# Mutating a nanobody against a DUF1659 protein

The target is a DUF1659 domain-containing protein from Bacillota.

Target sequence: MSTYTLRRSCRLIDERKNKLDVEYFLIEEFSLKEQCKTYGIKVETRENGKLTDTCSVSDVSVKQDEAIYILEKMADYEVTAVTARDVIEDMAL

Starting nanobody, numbered sequentially along the chain: DVQLVESGGGLVQAGGSLGLSCAASGTRFSPIYMGWYRQAPGKQREMVATSLGDGPPFYADSAKGRFTISRDNAKNTVYLQMNSLKPEDTAVYYCNYVERIEPGVGRIYWGQGTQVTVSS

Structure prediction before any mutation:
């Protein structure tokens, strides 16, 4: 059973005034691979209210603080779902 | 107001190199994000490389070891050096630029794109 907690959100506005809303969720779940509770990140991108992209990366870290740090850095730089997996994988190395 | 001017695209043989640049003009705000994306026909746009503030750059797996992003914050310009090009790198390359308007709100700009074609 996975728990998703909305931690951050941001909004980007393009030149045509279309709204791109980005939401960042902390994923908490038991990992059979890691044999413990692990933390992941989910990013959802909505364009004018419609969900257009999503990215989920499970098992980013066994440490909650580490996953939150990555999530908050992504949010500070307004990273969207399209870019999220590559950023998460690079930061979790 | 803000305009992104891309340059450096073109036709190159496999194994060759190209350097792309993208300059942002008309803005008074420092970008929080500058990056390169590409889109091949029939495919979704994908990230190639990004520069986030002062931290190290991020690369897609397909670009690591071959492409280098760099950034001149004083000129609001981002560069992409592409080496060891492959036919699979053929795409329209777009730069983007995000500026912060207020906490939690940014404005995103996209360039018009520059075609990169890698022949075998």
């Amino acid at each position: 059973m996975s728990t998703y907690t909305l931690r951050r959100s941001c909004r980007l506005i393009d030149e045509r005034k279309n709204k791109l809303d980005v939401e960042y969720f902390l994923i908490e779940e038991f990992s059979l691979k890691e044999q413990c509770k692990t933390y992941g990140i989910k990013v959802e991108t909505r364009e004018n209210g419609k969900l257009t992209d999503t990215c989920s990366v499970s098992d980013v870290s066994v440490k909650q603080d580490e996953a939150i740090y990555i999530l908050e850095k992504m949010a500070d730089y307004e990273v969207t779902a399209v870019t999220a997996r590559d950023v998460i994988e690079d930061m979790a190395l | 107001d803000v305009q992104l001017v891309e340059s450096g695209g073109g036709l190159v043989q496999a194994g060759g190199s190209l350097g792309l640049s993208c300059a942002a003009s008309g803005t008074r705000f420092s970008p929080i994000y500058m990056g390169w994306y590409r889109q091949a026909p029939g495919k979704q746009r994908e990230m190639v490389a990004t520069s986030l503030g002062d931290g190290p750059p991020f690369y897609a797996d397909s670009a690591k070891g071959r492409f280098t992003i760099s950034r001149d914050n004083a000129k609001n310009t981002v560069y992409l050096q592409m080496n060891s090009l492959k036919p699979e790198d053929t795409a329209v390359y777009y730069c983007n630029y995000v500026e912060r308007i207020e906490p939690g709100v940014g404005r995103i700009y996209w360039g018009q794109g520059t075609q990169v074609t890698v022949s075998s």

All structures and binding changes here are computed, not measured, and reflect how a structure prediction model rated each variant's interface.

## 1. Positions 52, 59 and 108

The first variant combined Leu52 to Gly, Tyr59 to Phe and Ile108 to Val, and was predicted to weaken binding. In the nanobody's CDR2, Leu52 had packed against target Tyr77 and Val79, while Tyr59 only grazed target Asp86 and Asp90. Ile108, in CDR3, had rested on target Leu12 and Asp14, with backbone hydrogen bonding to Ile13.

The variant could not be docked confidently. Trimming two hydrophobic side chains may have cost packing, but no single mutation could be blamed.

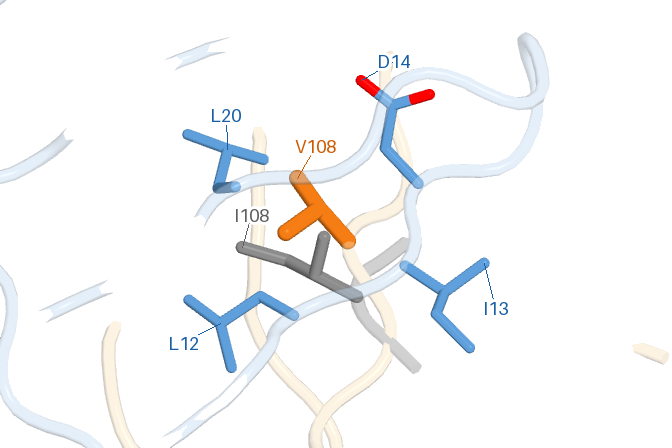
Ile108 to Val beside target Leu12, Ile13, Asp14 and Leu20, with the old side chain in gray, the new one in orange and target residues in blue. Dashes in these pictures mark polar contacts in a single prediction; the text counts only contacts that most of the models share.

## 2. Position 52

Leu52 to Tyr underperformed the starting design in silico. Leucine's packing against target Tyr77 and Val79 gave way to an uncertain binding mode. The larger, stiffer ring may have fitted poorly there, though no reliable structure showed this.

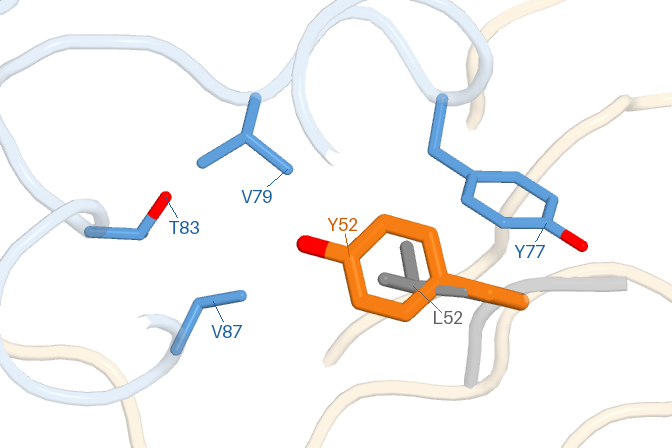
Leu52 to Tyr near target Tyr77, Val79, Thr83 and Val87.

## 3. Positions 32, 54 and 98

Together, Ile32 to Asn, Asp54 to Leu and Val98 to His were predicted to weaken binding. Ile32, in CDR1, had packed on target Tyr77 and Glu78. Asp54, in CDR2, had only brushed target Tyr77, as Val98, in CDR3, had brushed Leu12 and Glu78. No dependable complex emerged, so lost isoleucine packing was only one possible explanation.

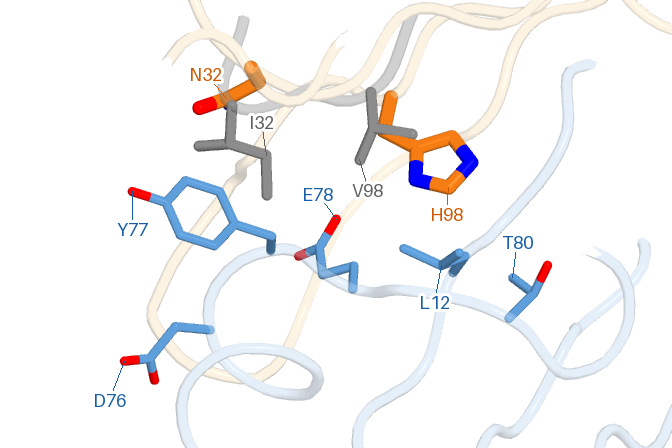
Ile32 to Asn and Val98 to His near target Leu12, Tyr77 and Glu78.

## 4. Position 105

Val105 to Ile left predicted binding essentially unchanged. Both β-branched side chains sat at this CDR3 position in glancing contact with target Arg11, Ile13 and Glu78. The extra carbon found nothing new to pack against.

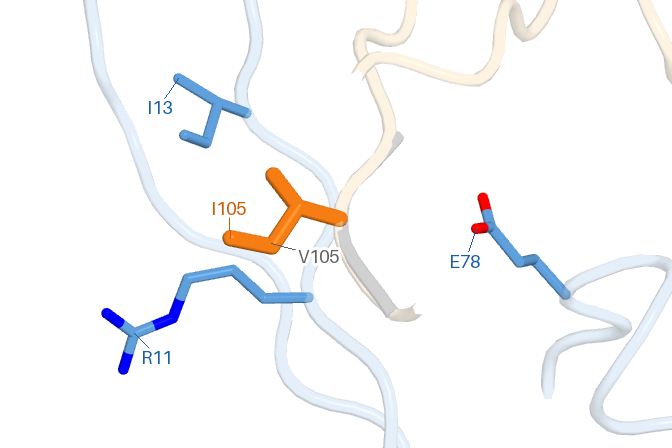
Val105 to Ile beside target Arg11, Ile13 and Glu78.

## 5. Position 58

Phe58 to Ser performed about as well as the starting design in silico. This CDR2 phenylalanine had packed on target Val87, Asp90 and Met91. Serine lost Met91 but kept the others and hydrogen bonded to Asp90, while framework Tyr37 gained packing on target Thr83. These gains may have offset the missing ring.

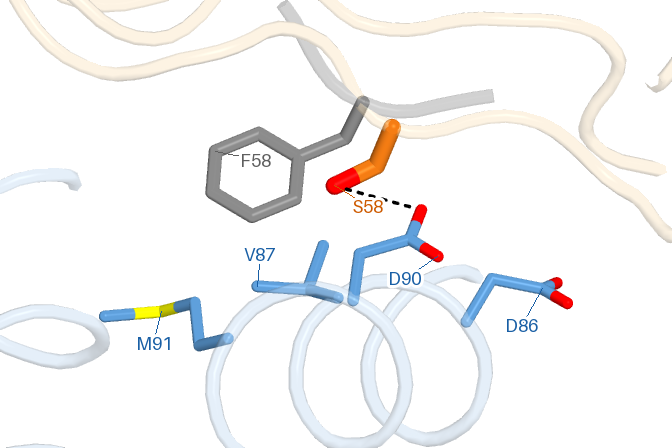
Phe58 to Ser facing target Asp86, Val87, Asp90 and Met91.

## 6. Positions 33, 58 and 106

Tyr33 to Gln, Phe58 to Tyr and Gly106 to Ser were jointly predicted to strengthen binding. In CDR1, Tyr33 had hardly reached target Tyr77 and Thr83, whereas glutamine's amide hydrogen bonded to the backbone of Tyr77 and Glu78. In CDR3, Ser106 kept glycine's backbone pairing with target Arg11 and Ile13 and added a hydrogen bond to Glu78.

Tyr58 stayed on target Val87 and Asp90 but left Met91, and Val98 settled against target Leu12. The new hydrogen bonds plausibly helped, although the credit could not be divided. All three mutations were carried forward in the new running best.

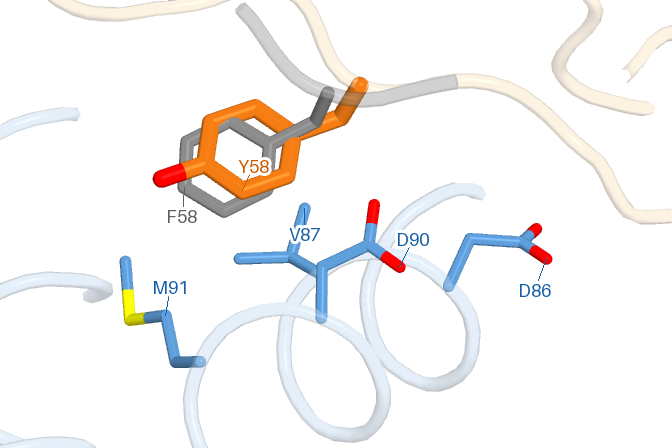
Phe58 to Tyr facing target Asp86, Val87, Asp90 and Met91.

## 7. Position 58

Tyr58 to Lys was predicted to weaken binding sharply. Lysine kept tyrosine's packing on target Val87 and Asp90, reached Asp86 and formed a salt bridge with Asp90. Elsewhere, Ile108 lost its packing on target Asp14.

These contacts did not readily explain the drop. An exposed salt bridge may repay little of the cost of ordering and desolvating a flexible lysine.

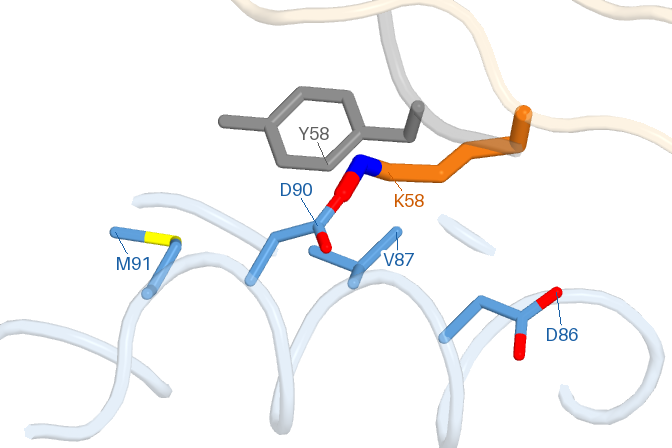
Tyr58 to Lys near target Asp86, Val87, Asp90 and Met91.

## 8. Positions 58, 105 and 107

A variant carrying Tyr58 to Phe, Val105 to Ile and Arg107 to Ala roughly matched the running best in silico and was not kept. Phenylalanine regained target Met91 alongside Val87 and Asp90. Ile105 still only skimmed target Arg11 and Ile13, and lost touch with Glu78. At CDR3 position 107, alanine made the same faint contact with target Ile13 as arginine had.

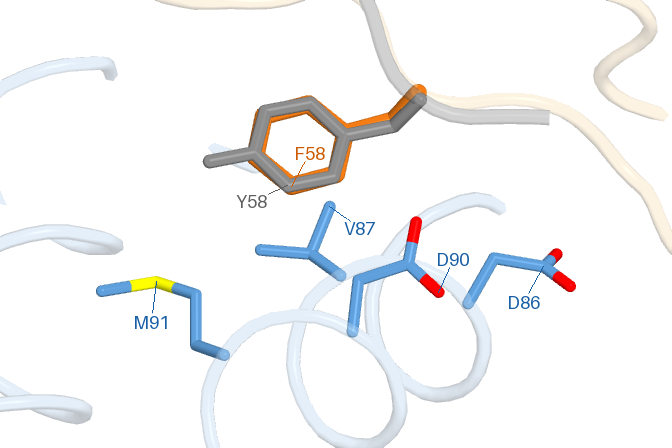
Tyr58 to Phe beside target Asp86, Val87, Asp90 and Met91.

## 9. Position 105

Val105 to Leu outperformed the running best in silico and replaced it. Where valine had grazed target Arg11 and Ile13, leucine packed against both. Leucine branches one carbon farther from the backbone than valine or isoleucine, which probably put its bulk within reach of this target strand.

Tyr58 also gained packing on target Thr83, and framework Asp61 no longer sat near the like-charged target Asp86. Ile108 lost its packing on target Asp14.

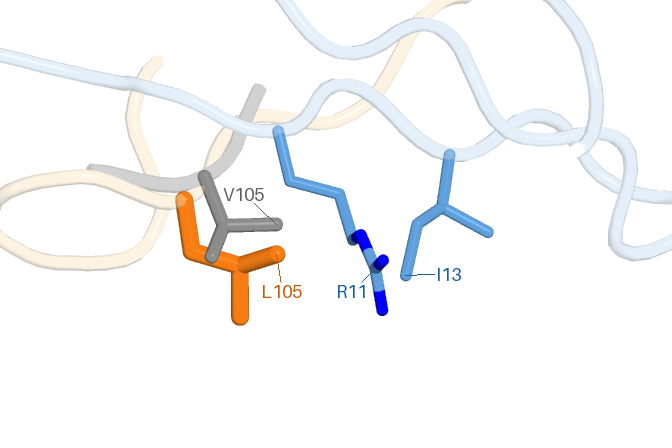
Val105 to Leu beside target Arg11 and Ile13.

## 10. Position 98

Predicted binding weakened greatly with Val98 to Lys. Like valine, lysine packed on target Leu12, and it also hydrogen bonded to the backbone of Glu78. However, Gln33 lost its own bond to that backbone, Tyr58 left target Thr83, and Asp61 again approached target Asp86. The long, charged side chain may have displaced a better partner for Glu78.

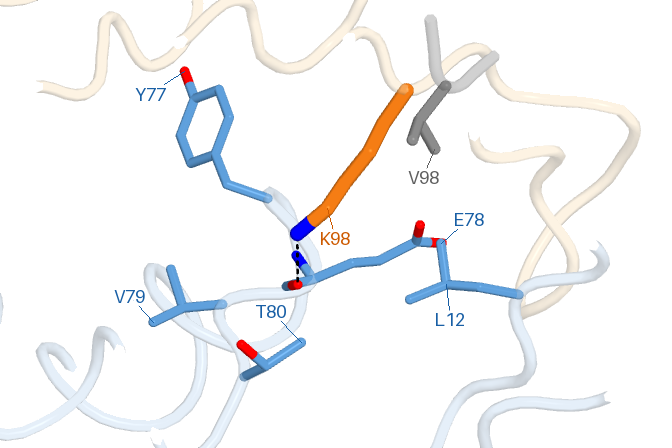
Val98 to Lys among target Leu12, Tyr77, Glu78, Val79 and Thr80.

## 11. Position 108

Ile108 to Glu badly underperformed in silico. Isoleucine had packed on target Leu12 while its backbone paired with Ile13, but the variant had no trustworthy binding mode. A carboxylate was probably a poor neighbor for both the target's hydrophobic Leu12 and its acidic Asp14.

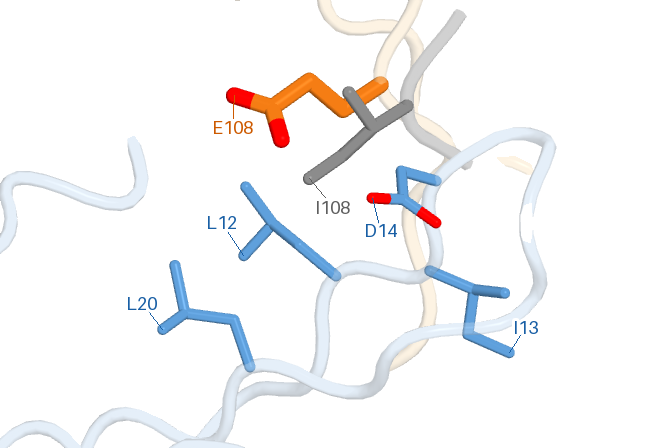
Ile108 to Glu near target Leu12, Ile13, Asp14 and Leu20.

## 12. Positions 58, 105 and 106

Combining Tyr58 to Arg, Leu105 to Glu and Ser106 to Leu was predicted to weaken binding severely. In the running best, Tyr58 lay along the target helix at Thr83, Asp86, Val87 and Asp90, and hydrogen bonded to Asp90. Leu105 packed on target Arg11 and Ile13, while Ser106 paired with their backbone and hydrogen bonded to Glu78.

The model could not place the variant confidently. Each mutation changed the chemistry of an established contact, so any might have contributed.

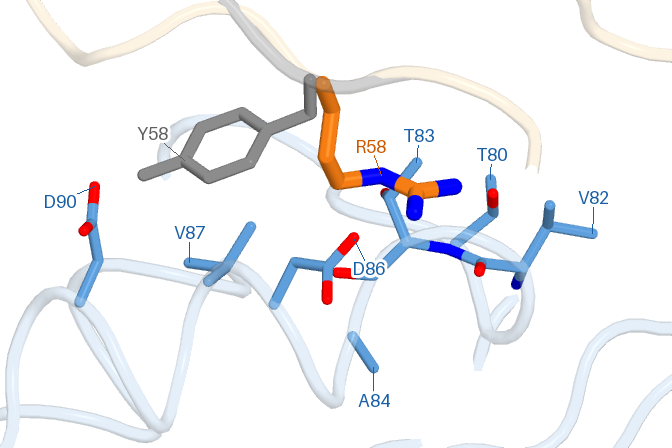
Tyr58 to Arg, with the variant laid onto the earlier design's pose, near target Thr83, Asp86, Val87 and Asp90.

## 13. Positions 58, 107 and 108

With Tyr58 to Phe, Arg107 to Leu and Ile108 to Asn, the design fell far behind the running best in silico. Phe58 packed on target Val87, Asp90 and Met91, but gave up Thr83, Asp86 and the hydrogen bond to Asp90. Framework Lys64 switched its salt bridge from target Asp86 to Asp90.

Leu107 remained marginal, and Asn108 kept the contacts with target Leu12 and Ile13 while adding Asp14. The clearest losses were at position 58, though its effect was not isolated here.

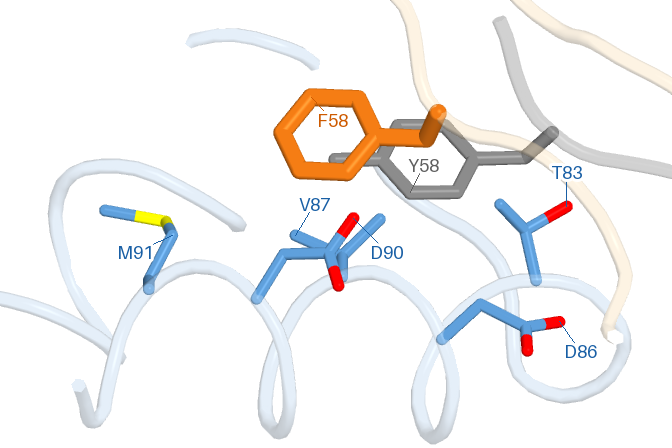
Tyr58 to Phe near target Thr83, Asp86, Val87, Asp90 and Met91.

## 14. Positions 58, 107 and 108

Tyr58 to Phe, Arg107 to Leu and Ile108 to Ser were predicted to weaken binding substantially. Phe58 held only target Val87 and Asp90, without the hydrogen bond, and Asp61 moved near target Asp86. Leu107 just skimmed target Ile13, while Ser108 preserved the Leu12 packing and Ile13 backbone pairing. Retaining that pairing was evidently not enough.

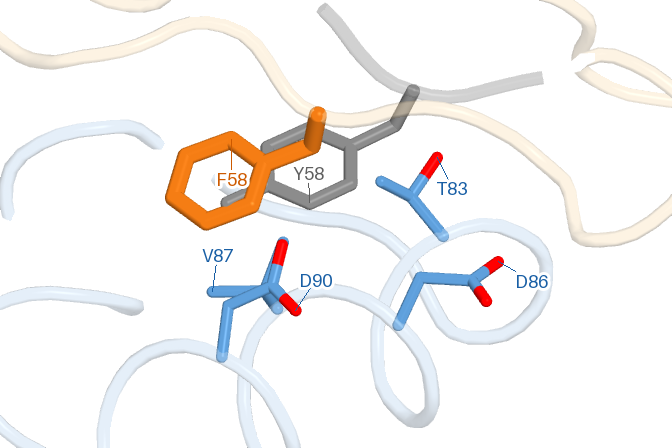
Tyr58 to Phe beside target Thr83, Asp86, Val87 and Asp90.

## 15. Position 58

On its own, Tyr58 to Phe underperformed the running best by a wide margin in silico. Removing the hydroxyl eliminated the hydrogen bond to target Asp90, and the ring traded Thr83 and Asp86 for Met91. Gln33 lost its bond to the target's Glu78 backbone, and Lys64 lost its salt bridge with target Asp86.

This mutation alone could account for the previous two results, leaving the effects of their other mutations unresolved. Yet it was tolerated in variant 8, which had different residues at 105 and 107. The hydroxyl's value probably depended on the arrangement adopted with Leu105.

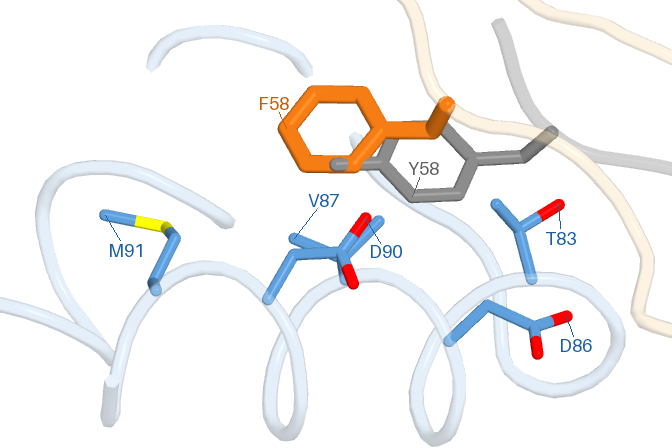
Tyr58 to Phe facing target Thr83, Asp86, Val87, Asp90 and Met91.

## 16. Position 107

Arg107 to Lys made no appreciable difference to predicted binding and was not kept. Lysine preserved the charge and the faint contact with target Ile13, and also brushed Glu15. Ile108 regained packing on target Asp14, without evident benefit.

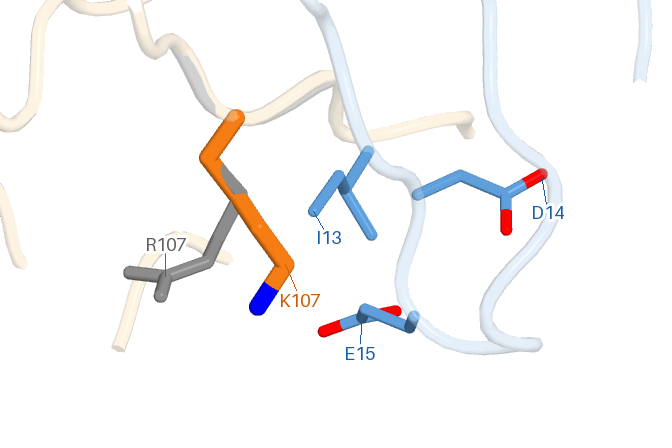
Arg107 to Lys near target Ile13, Asp14 and Glu15.

## 17. Position 56

Pro56 to Met was predicted to strengthen binding and became the running best. Both residues made only marginal contact with target Asp90, so the contacts did not explain the gain. Replacing a rigid proline may have let CDR2 settle more comfortably.

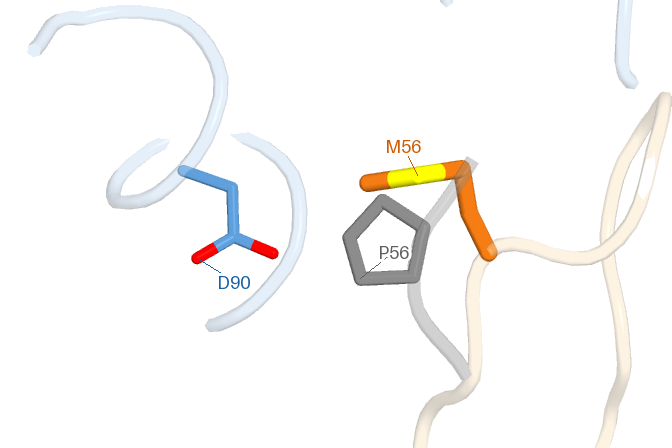
Pro56 to Met near target Asp90.

## What the predictions favor

The best design carried Tyr33 to Gln, Pro56 to Met, Phe58 to Tyr, Val105 to Leu and Gly106 to Ser. It far outperformed the starting nanobody in silico, with a confidently modelled interface.

Final sequence: DVQLVESGGGLVQAGGSLGLSCAASGTRFSPIQMGWYRQAPGKQREMVATSLGDGMPYYADSAKGRFTISRDNAKNTVYLQMNSLKPEDTAVYYCNYVERIEPGLSRIYWGQGTQVTVSS

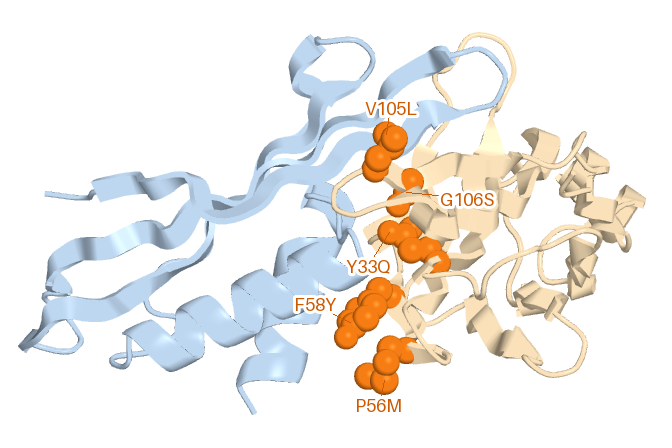
The final complex, with the target in pale blue, the nanobody in pale orange and the side chains that differ from the start as orange spheres.

Along the target strand from Arg11 to Asp14, the predictions favor backbone pairing through nanobody Gly104, Ser106 and Ile108, supported by hydrophobic packing. Leucine suited position 105 better than β-branched residues, while Val98 and Ile108 covered target Leu12. Position 107 appeared permissive.

Around target Tyr77 and Glu78, the favored design combined packing from Ile32 and Leu52 with polar contacts from Gln33, Ser106 and Arg100, the last forming a salt bridge with Glu78.

On the target helix from Thr83 to Asp90, the predictions favor tyrosine at position 58, supplying both a ring and a hydroxyl, with Lys64 pairing with target Asp86. Methionine was preferred to proline at 56, for unclear reasons.

The predictions argue against tyrosine at 52, removing the Tyr58 hydroxyl once Leu105 is present, and adding charge at packing positions, as with Lys58, Lys98 or Glu108. Even on this acidic target, a new salt bridge did not guarantee better predicted binding.